The starting design is a 124-residue nanobody modelled against a DUF2007 domain-containing protein from Bacteroidota. It sits across the target's strands, using all three CDR loops and part of its framework.

Target sequence: MEENLREVFSAEKMYKIEIIQGFLNENNIESFVLNQRGSEFPVGETRLFVDEKDEAKAKEIVAAHEM

Starting binder sequence: QVQLVESGGGLVQPGGSLRLSCVASGFTFSSYSNLLLGWFRQAPGKEREGLSLIPAQRDGLTSYSDSVKGRFTISRDNAKNTVYLQMNSLKPEDTAVYYCVAGITTSSGNVDYWGQGTQVTVSS

In silico complex, binder last:
């Protein structure tokens, strides 16, 4: 199965990603970030990924802490 | 100084295959536990499109966009500091500049590095 790295959150503002990562870390969930705002790509959003095994829990944490 | 250098692009007929390589310098894949590697592309007049992602230090984790799933395969060789994109069953709509990307999360925030791009043209 080639699709086991799952996106669980995205935002334009980096601080929102950092807040969610903090809560994921408190729950021992490793996360990975890609910020798509480069000089060749002046617009985009930051995306947060987890292992599929953690997807359900990560989504619960995201939902609990969205503003 | 961090650099990502893509190679392997070129002209290919529909149905053909290409293998892209991206060699990283200025850091090693082992330097950051949360390092995320990947490939993006941008066709003329279109927004960039993410194709595939692979963490540098976790085995068996990958992500693919629906547009390339089943045709493209991302891989890496940490000893060579290189990430690859094997592209099979190429179509004219795959014509684009392909970019290698590295995303790193540090205590100071998130930093992305991008390669210069390599042109892939699929045409009969």
């Amino acid at each position: 199965m080639e699709e086991n790295l799952r996106e669980v959150f995205s935002a334009e503002k980096m601080y929102k990603i950092e807040i969610i990562q903090g809560f994921l870390n408190e729950n021992n969930i490793e996360s990975f970030v890609l910020n798509q705002r480069g000089s060749e790509f002046p617009v985009g959003e930051t995306r947060l990924f987890v292992d599929e095994k953690d997807e359900a829990k990560a989504k619960e944490i995201v939902a609990a802490h969205e503003m | 100084q961090v650099q990502l250098v893509e190679s392997g692009g070129g002209l290919v007929q529909p149905g053909g295959s290409l293998r892209l390589s991206c060699v990283a310098s200025g850091f090693t894949f082992s330097s950051y536990s949360n390092l995320l590697l990947g490939w993006f592309r941008q066709a003329p007049g279109k927004e960039r499109e993410g194709l595939s992602l692979i963490p540098a230090q976790r085995d068996g984790l990958t992500s693919y966009s629906d547009s390339v799933k089943g045709r493209f395969t991302i891989s890496r060789d940490n000893a060579k500091n290189t990430v690859y994109l094997q592209m099979n069953s190429l179509k004219p709509e795959d014509t684009a500049v392909y970019y290698c990307v590295a995303g790193i999360t540090t205590s100071s925030g998130n930093v992305d590095y991008w390669g210069q791009g390599t042109q892939v043209t699929v045409s009969s």

All structures and outcomes here are computed predictions, and none has been tested experimentally. Residues are numbered sequentially along each chain, not by an antibody scheme.

Binder L36, F40, L53, P55 and V101 cover a hydrophobic patch formed by target L5, F32, L34 and F49. On one side, binder T62 pairs its backbone with target N4 and L5; on the other, binder N110 and D112 reach target M14, V33 and N35. Each candidate makes two swaps in the parent, the best binder so far.

The first candidate is N34G/P55M. Binder N34 in CDR1 grazes target F32, while P55 in CDR2 rests on target L5 and F32. Bearing these swaps, the binder is predicted to bind less strongly, and the parent stays. No reliable pose emerges. Both swaps could loosen their loops, since glycine frees the backbone and methionine lacks proline's ring, but their effects cannot be separated.

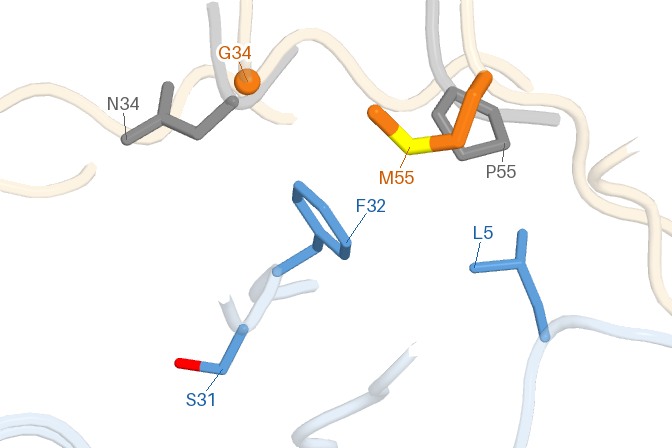
N34G/P55M beside target L5, S31 and F32, with old side chains gray, new ones orange and target residues blue. Each close-up shows one of several predicted models, with close polar atoms joined by dashes; only those that persist from model to model count as bonds in the text.

In L36R/G109F, the original CDR1 leucine lies against target F32 and F49, and the CDR3 glycine has no lasting contact. Carrying this pair, the binder is expected to bind worse than the parent, and its position becomes uncertain. A plausible cause is the cost of burying a charged arginine against two aromatic rings, although the added phenylalanine may contribute.

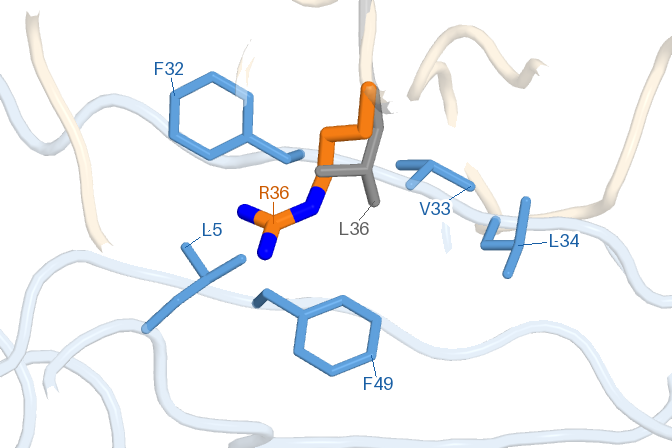
L36R laid onto the parent's pose, near target F32, L34 and F49.

T105A/N110W alters CDR3, where T105 brushes target Q21 and V33, and N110 sits against target M14 and V33. When these swaps are applied, predicted binding weakens. The candidate cannot be placed with confidence. Tryptophan may be too large for the space asparagine occupies between the target's helix and strand.

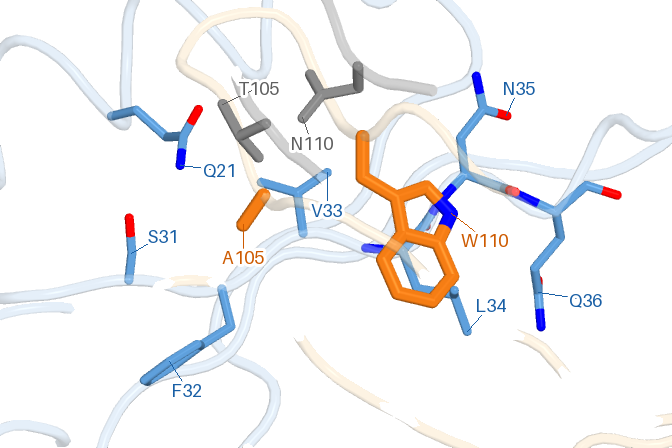
T105A/N110W laid onto the parent's pose, near target Q21, V33 and N35.

N34Q/D59R lengthens the binder amide that grazes target F32 and reverses the charge of a CDR2 residue with no steady partner. The pair makes predicted binding stronger, and this candidate becomes the parent. Binder Q34 now lies against target E30 and hydrogen-bonds to the backbone of target S31, while R59 finds no steady contact. Binder N110 gains hydrogen bonds to target E18 and Q21, although binder R48, R58 and D112 give up some contact. Glutamine's extra methylene probably brings its amide within reach of the strand, but a contribution from D59R cannot be excluded.

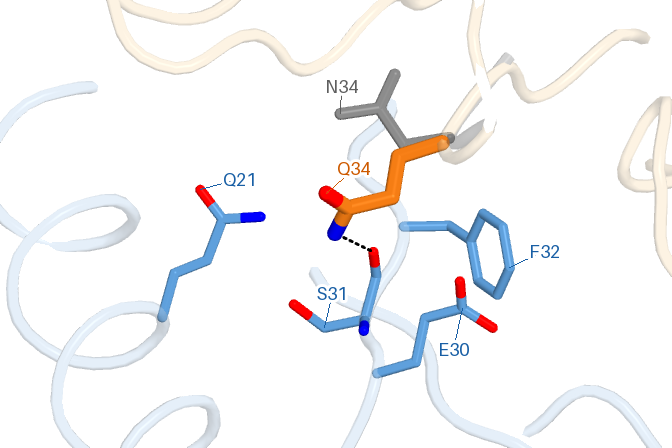
N34Q with target Q21, E30, S31 and F32.

R58A/G60H replaces a CDR2 arginine that forms a salt bridge with target E30 and a glycine whose backbone hydrogen-bonds to target N4. As far as modelled binding goes, the pair is about neutral and is not carried forward. Binder A58 loses the bridge and only skims target F32, while H60 keeps the backbone bond. The salt bridge therefore seems dispensable, unless histidine compensates for it.

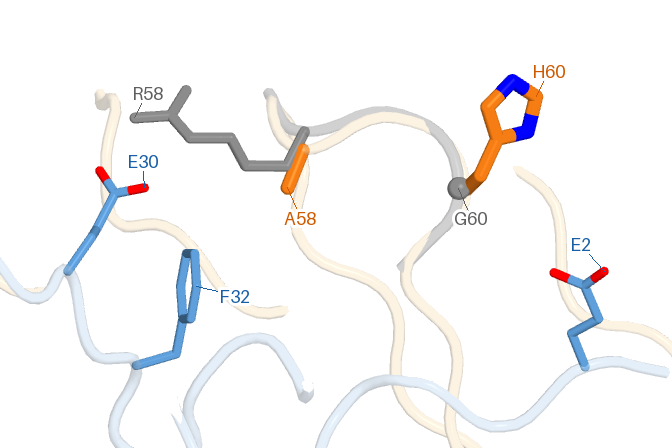
R58A/G60H with target E2, E30 and F32.

L36P/T62K changes the binder leucine on target F32 and F49, along with the threonine that hydrogen-bonds to target E2, N4 and L5. With these swaps, the binder is predicted to bind much less strongly, and it has no dependable pose. Proline may distort the backbone at the aromatic patch, while lysine lacks the short, branched, hydroxyl-bearing side chain that suits threonine to strand pairing.

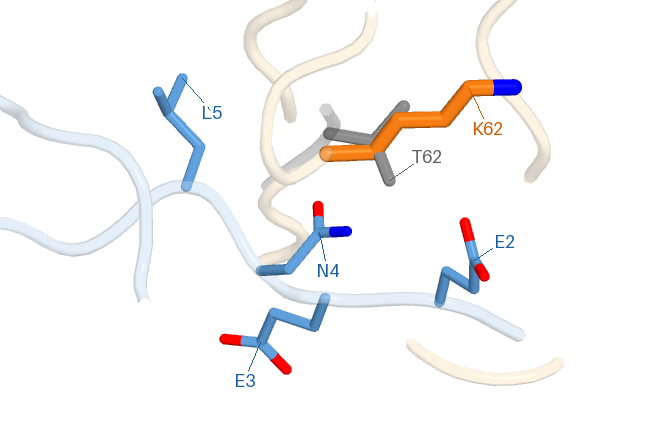
T62K laid onto the parent's pose, beside target E2, E3, N4 and L5.

In L36F/L61N, the first binder leucine again covers target F32 and F49, and the second, in CDR2, leans on target N4 and D51. Carrying both swaps, the binder is expected to bind far worse than the parent. No trustworthy pose is available to explain this. Phenylalanine could crowd the target's rings despite being hydrophobic, and asparagine offers less nonpolar surface than leucine.

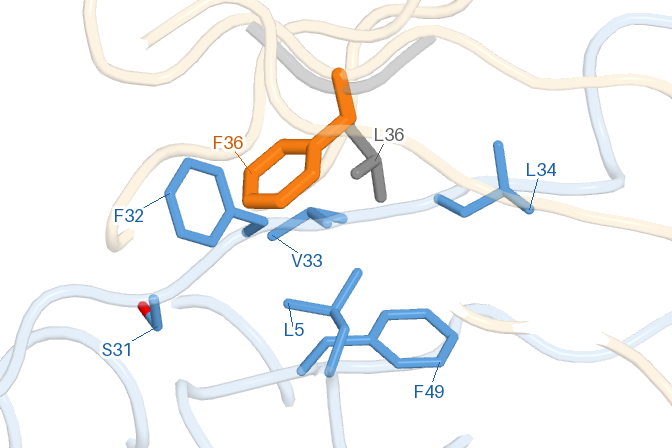
L36F laid onto the parent's pose, near target F32, L34 and F49.

S33N/G60N replaces a CDR1 serine in slight contact with target E30 and F32, and the glycine whose backbone bonds to target N4. When the pair is applied, binding is predicted to strengthen, and both swaps pass into the parent. Binder N33 keeps the same slight contacts, while N60 only brushes target E2 and N4, without the backbone bond. These contacts do not explain the gain.

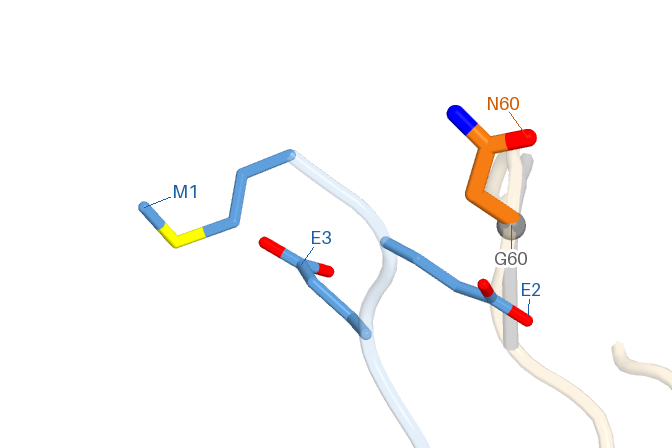
G60N with target M1, E2 and E3.

P55V/I104V exchanges the binder proline on target L5 and F32, and a CDR3 isoleucine with no steady contact. The pair makes predicted binding little different, so the parent stays. Binder V55 covers the same target residues, suggesting that another compact hydrophobic side chain can fill this place. Elsewhere, binder K69 picks up target M1 and binder S63 leaves target L5.

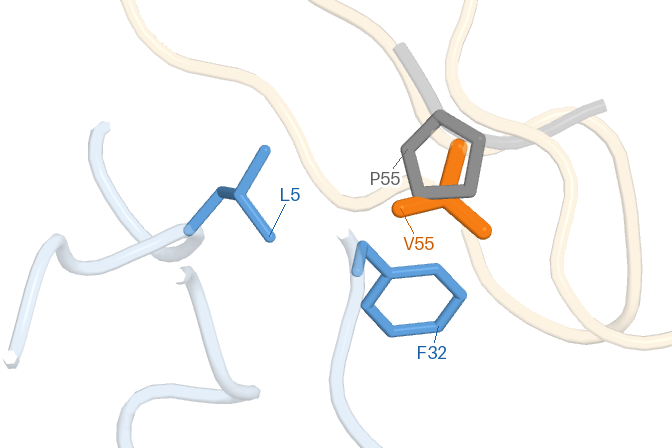
P55V with target L5 and F32.

The next candidate is N60Q/N110R. Binder N60 skims target E2 and N4, whereas N110 rests on target M14 and V33 and hydrogen-bonds to target E18 and Q21. For predicted binding, the pair is highly detrimental. Binder Q60 remains marginal. R110 keeps the packing and bonds to the backbone of target V33, but loses the bonds to the helix. This suggests that a short amide fits there better than a long cation, even with the acidic target E18 nearby.

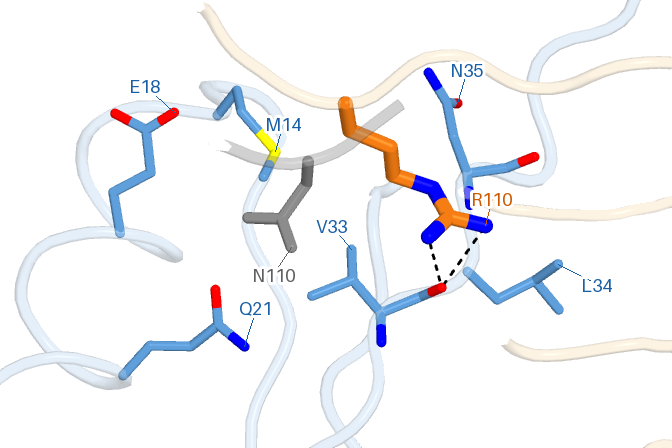
N110R with target M14, E18, Q21 and V33.

L61V/G103S shortens the binder leucine lying on target N4, L5 and D51, and adds a side chain to a CDR3 glycine that grazes target V33 and L34. Bearing these swaps, the binder is expected to bind much less strongly, and no reliable pose forms. Valine may fall short of leucine's reach, or serine may crowd the loop's approach to the strand.

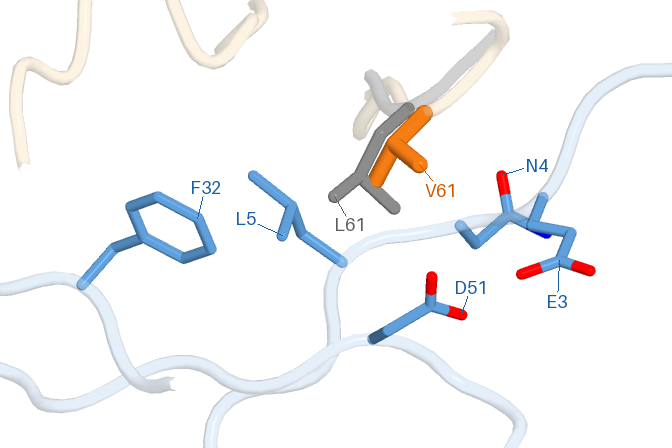
L61V with target N4, L5, F32 and D51.

L61Q/D112S changes the same leucine on target N4, L5 and D51, plus a CDR3 aspartate that touches target N35 and bonds to its backbone. Carrying the pair, the binder is predicted to bind worse than the parent. Binder Q61 hydrogen-bonds to target D51 but leaves target N4 and L5, while S112 preserves the aspartate's contacts. Lost packing at binder position 61 is a likely cost, which new framework contacts with target F41 and V43 apparently do not repay.

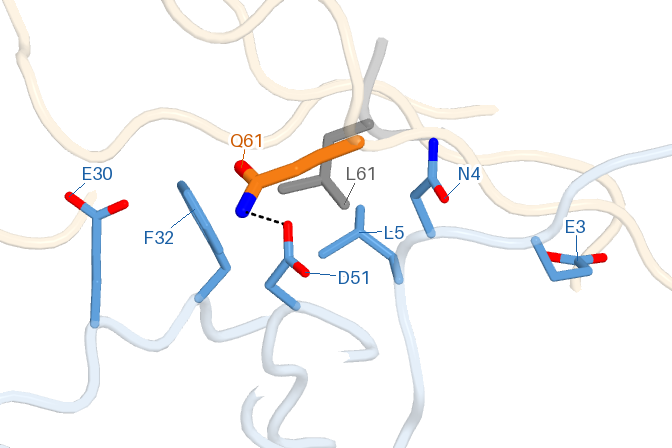
L61Q with target N4, L5, F32 and D51.

L36Y/L53A enlarges the binder residue on target F32 and F49 and shrinks the CDR2 leucine on target L5 and F49. When both are applied, modelled binding weakens sharply, leaving the pose uncertain. Tyrosine may force a bulky ring and a hydroxyl into the hydrophobic patch, while alanine would leave part of that patch uncovered.

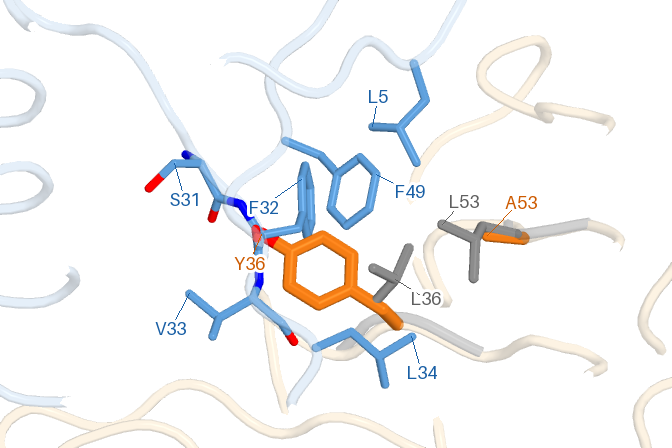
L36Y/L53A laid onto the parent's pose, near target L5, F32, L34 and F49.

R58S/G103I replaces the binder arginine paired with target E30 and the glycine grazing target V33 and L34. The pair makes predicted binding far weaker. Binder S58 hardly reaches target E30. I103 settles on target L34, but binder V101 loses that same residue, L36 loses target F49, and N110 loses target M14. Because the arginine was removed at little cost in R58A/G60H, the likelier cause is isoleucine wedging the surrounding interface apart.

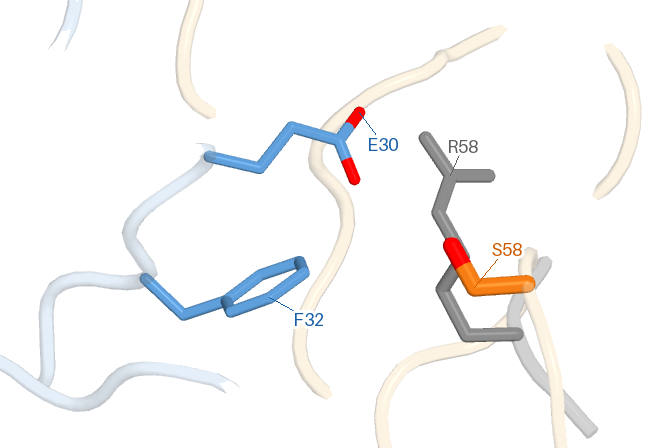
R58S with target E30 and F32.

In Q34R/L61P, the binder glutamine lies on target E30 and F32 and bonds to the backbone of target S31; the leucine meets target N4, L5 and D51. As far as computed binding goes, the pair is strongly detrimental, and the binder cannot be placed reliably. Arginine may not reproduce the amide's geometry, and proline could disturb the backbone pairing of the adjacent binder T62.

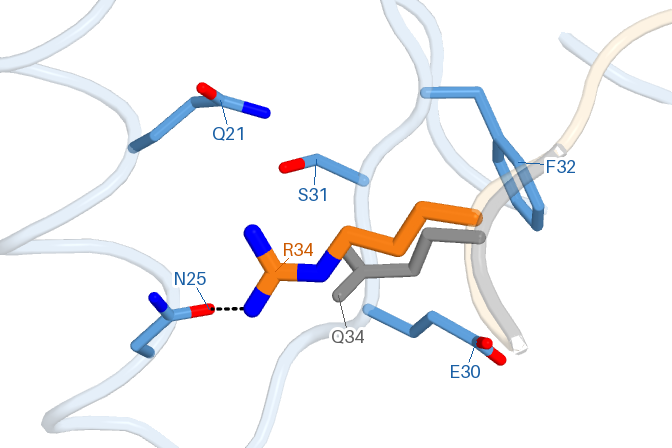
Q34R with target Q21, N25, E30, S31 and F32.

Q34G/V101Q removes that glutamine from target E30, S31 and F32, and puts a polar residue in place of the CDR3 valine on target L34. With these swaps, the binder is predicted to bind much less strongly. The pose shifts: binder G34 and L36 pair with the backbone of target V33, and Q101 bonds to the backbone of target N35. Meanwhile, binder F40 leaves target L34, P55 leaves target L5, and N110 loses a bond to target E18. The new hydrogen bonds apparently cannot replace the original fit.

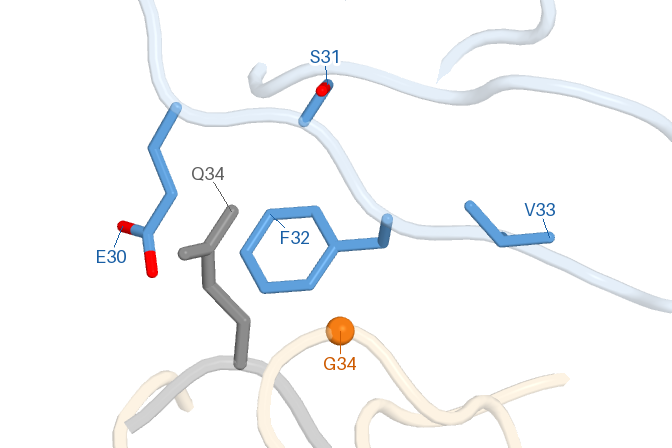
Q34G with target E30, S31, F32 and V33.

P55V/Q57N revisits the binder proline on target L5 and F32, together with a CDR2 glutamine that has no steady partner. Carrying these swaps, the binder is expected to bind better than the parent, which it replaces. Binder V55 keeps the proline's contacts, and N57 remains unengaged. Binder R59 gains a salt bridge with target D51, while S63 leaves target L5 and N110 loses a bond to target E18. A small adjustment of CDR2 may allow the bridge. Since P55V was neutral alongside I104V, valine alone cannot take the credit.

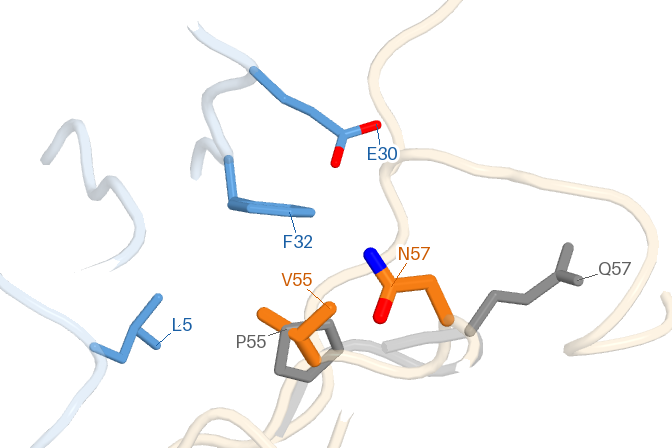
P55V/Q57N with target L5, E30 and F32.

Q34T/L61N changes the binder glutamine on target E30, S31 and F32 and the leucine on target N4, L5 and D51. When the pair is applied, binding is predicted to weaken greatly, and no dependable pose remains. Threonine is probably too short to reach the target backbone as glutamine does, and asparagine may again sacrifice leucine's packing.

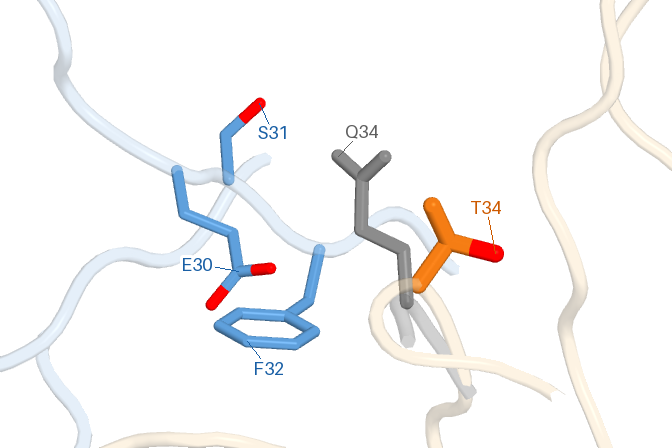
Q34T laid onto the parent's pose, beside target E30, S31 and F32.

V55P/D112S restores proline where the binder valine covers target L5 and F32, and replaces the aspartate that now touches target N35 and forms a salt bridge with target R37. For predicted binding, the pair is detrimental, and the parent stays. Binder P55 retains only target F32, while S112 bonds to the backbone of target N35 but cannot form the bridge. Binder R58 takes over target D51 from R59, and T62 loses bonds to the backbone of target E2 and N4. Either the lost charge or a reseated CDR2 could be responsible.

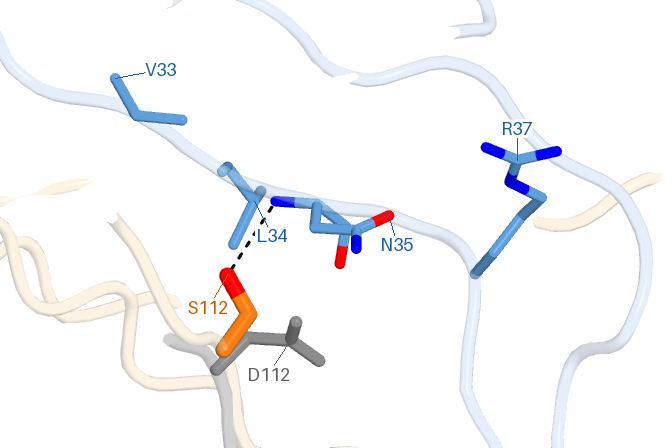
D112S with target V33, L34, N35 and R37.

The best design overall carries S33N/N34Q/P55V/Q57N/D59R/G60N. It is predicted to bind far better than the starting design, with moderate confidence in the modelled interface.

Final binder sequence: QVQLVESGGGLVQPGGSLRLSCVASGFTFSSYNQLLLGWFRQAPGKEREGLSLIVANRRNLTSYSDSVKGRFTISRDNAKNTVYLQMNSLKPEDTAVYYCVAGITTSSGNVDYWGQGTQVTVSS

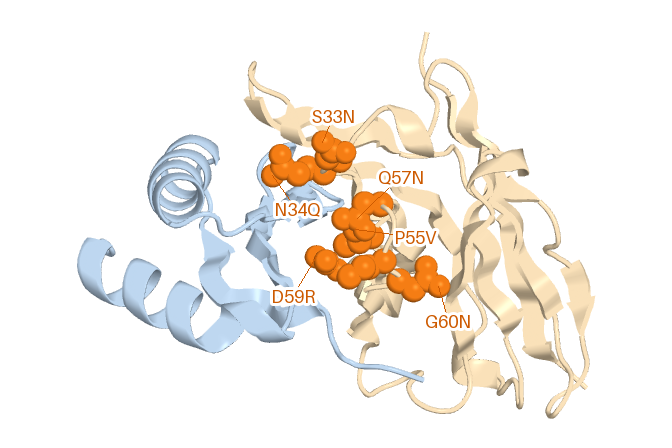
The final complex, with the target pale blue, the binder pale orange and the side chains that differ from the start as orange spheres.

The predictions favor a binder that covers target L5, F32, L34 and F49 with closely fitted hydrophobic side chains: leucine at binder positions 36 and 53, valine at 101, a compact residue such as valine at 55, and the framework F40. Binder L61 extends this packing, beside the T62 backbone that pairs with the target's N-terminal segment.

Around that core, they favor polar groups with suitable reach: binder Q34 for the backbone of target S31, N110 for target Q21, R59 opposite target D51, and D112 opposite target R37. Binder positions 58 and 60 appear more tolerant, and the asparagines at 33, 57 and 60 accompany gains without a clear contact to explain them.

The predictions disfavor charged, aromatic or proline residues at binder position 36, shorter or polar replacements for L61, added bulk at G103, large side chains at 110, and replacing Q34 with glycine, threonine or arginine. Every swap was tested in a pair, so these preferences remain inferences. Across the candidates, new hydrogen bonds accompany better predicted binding when the hydrophobic core stays seated, and do not appear to compensate when it is disturbed.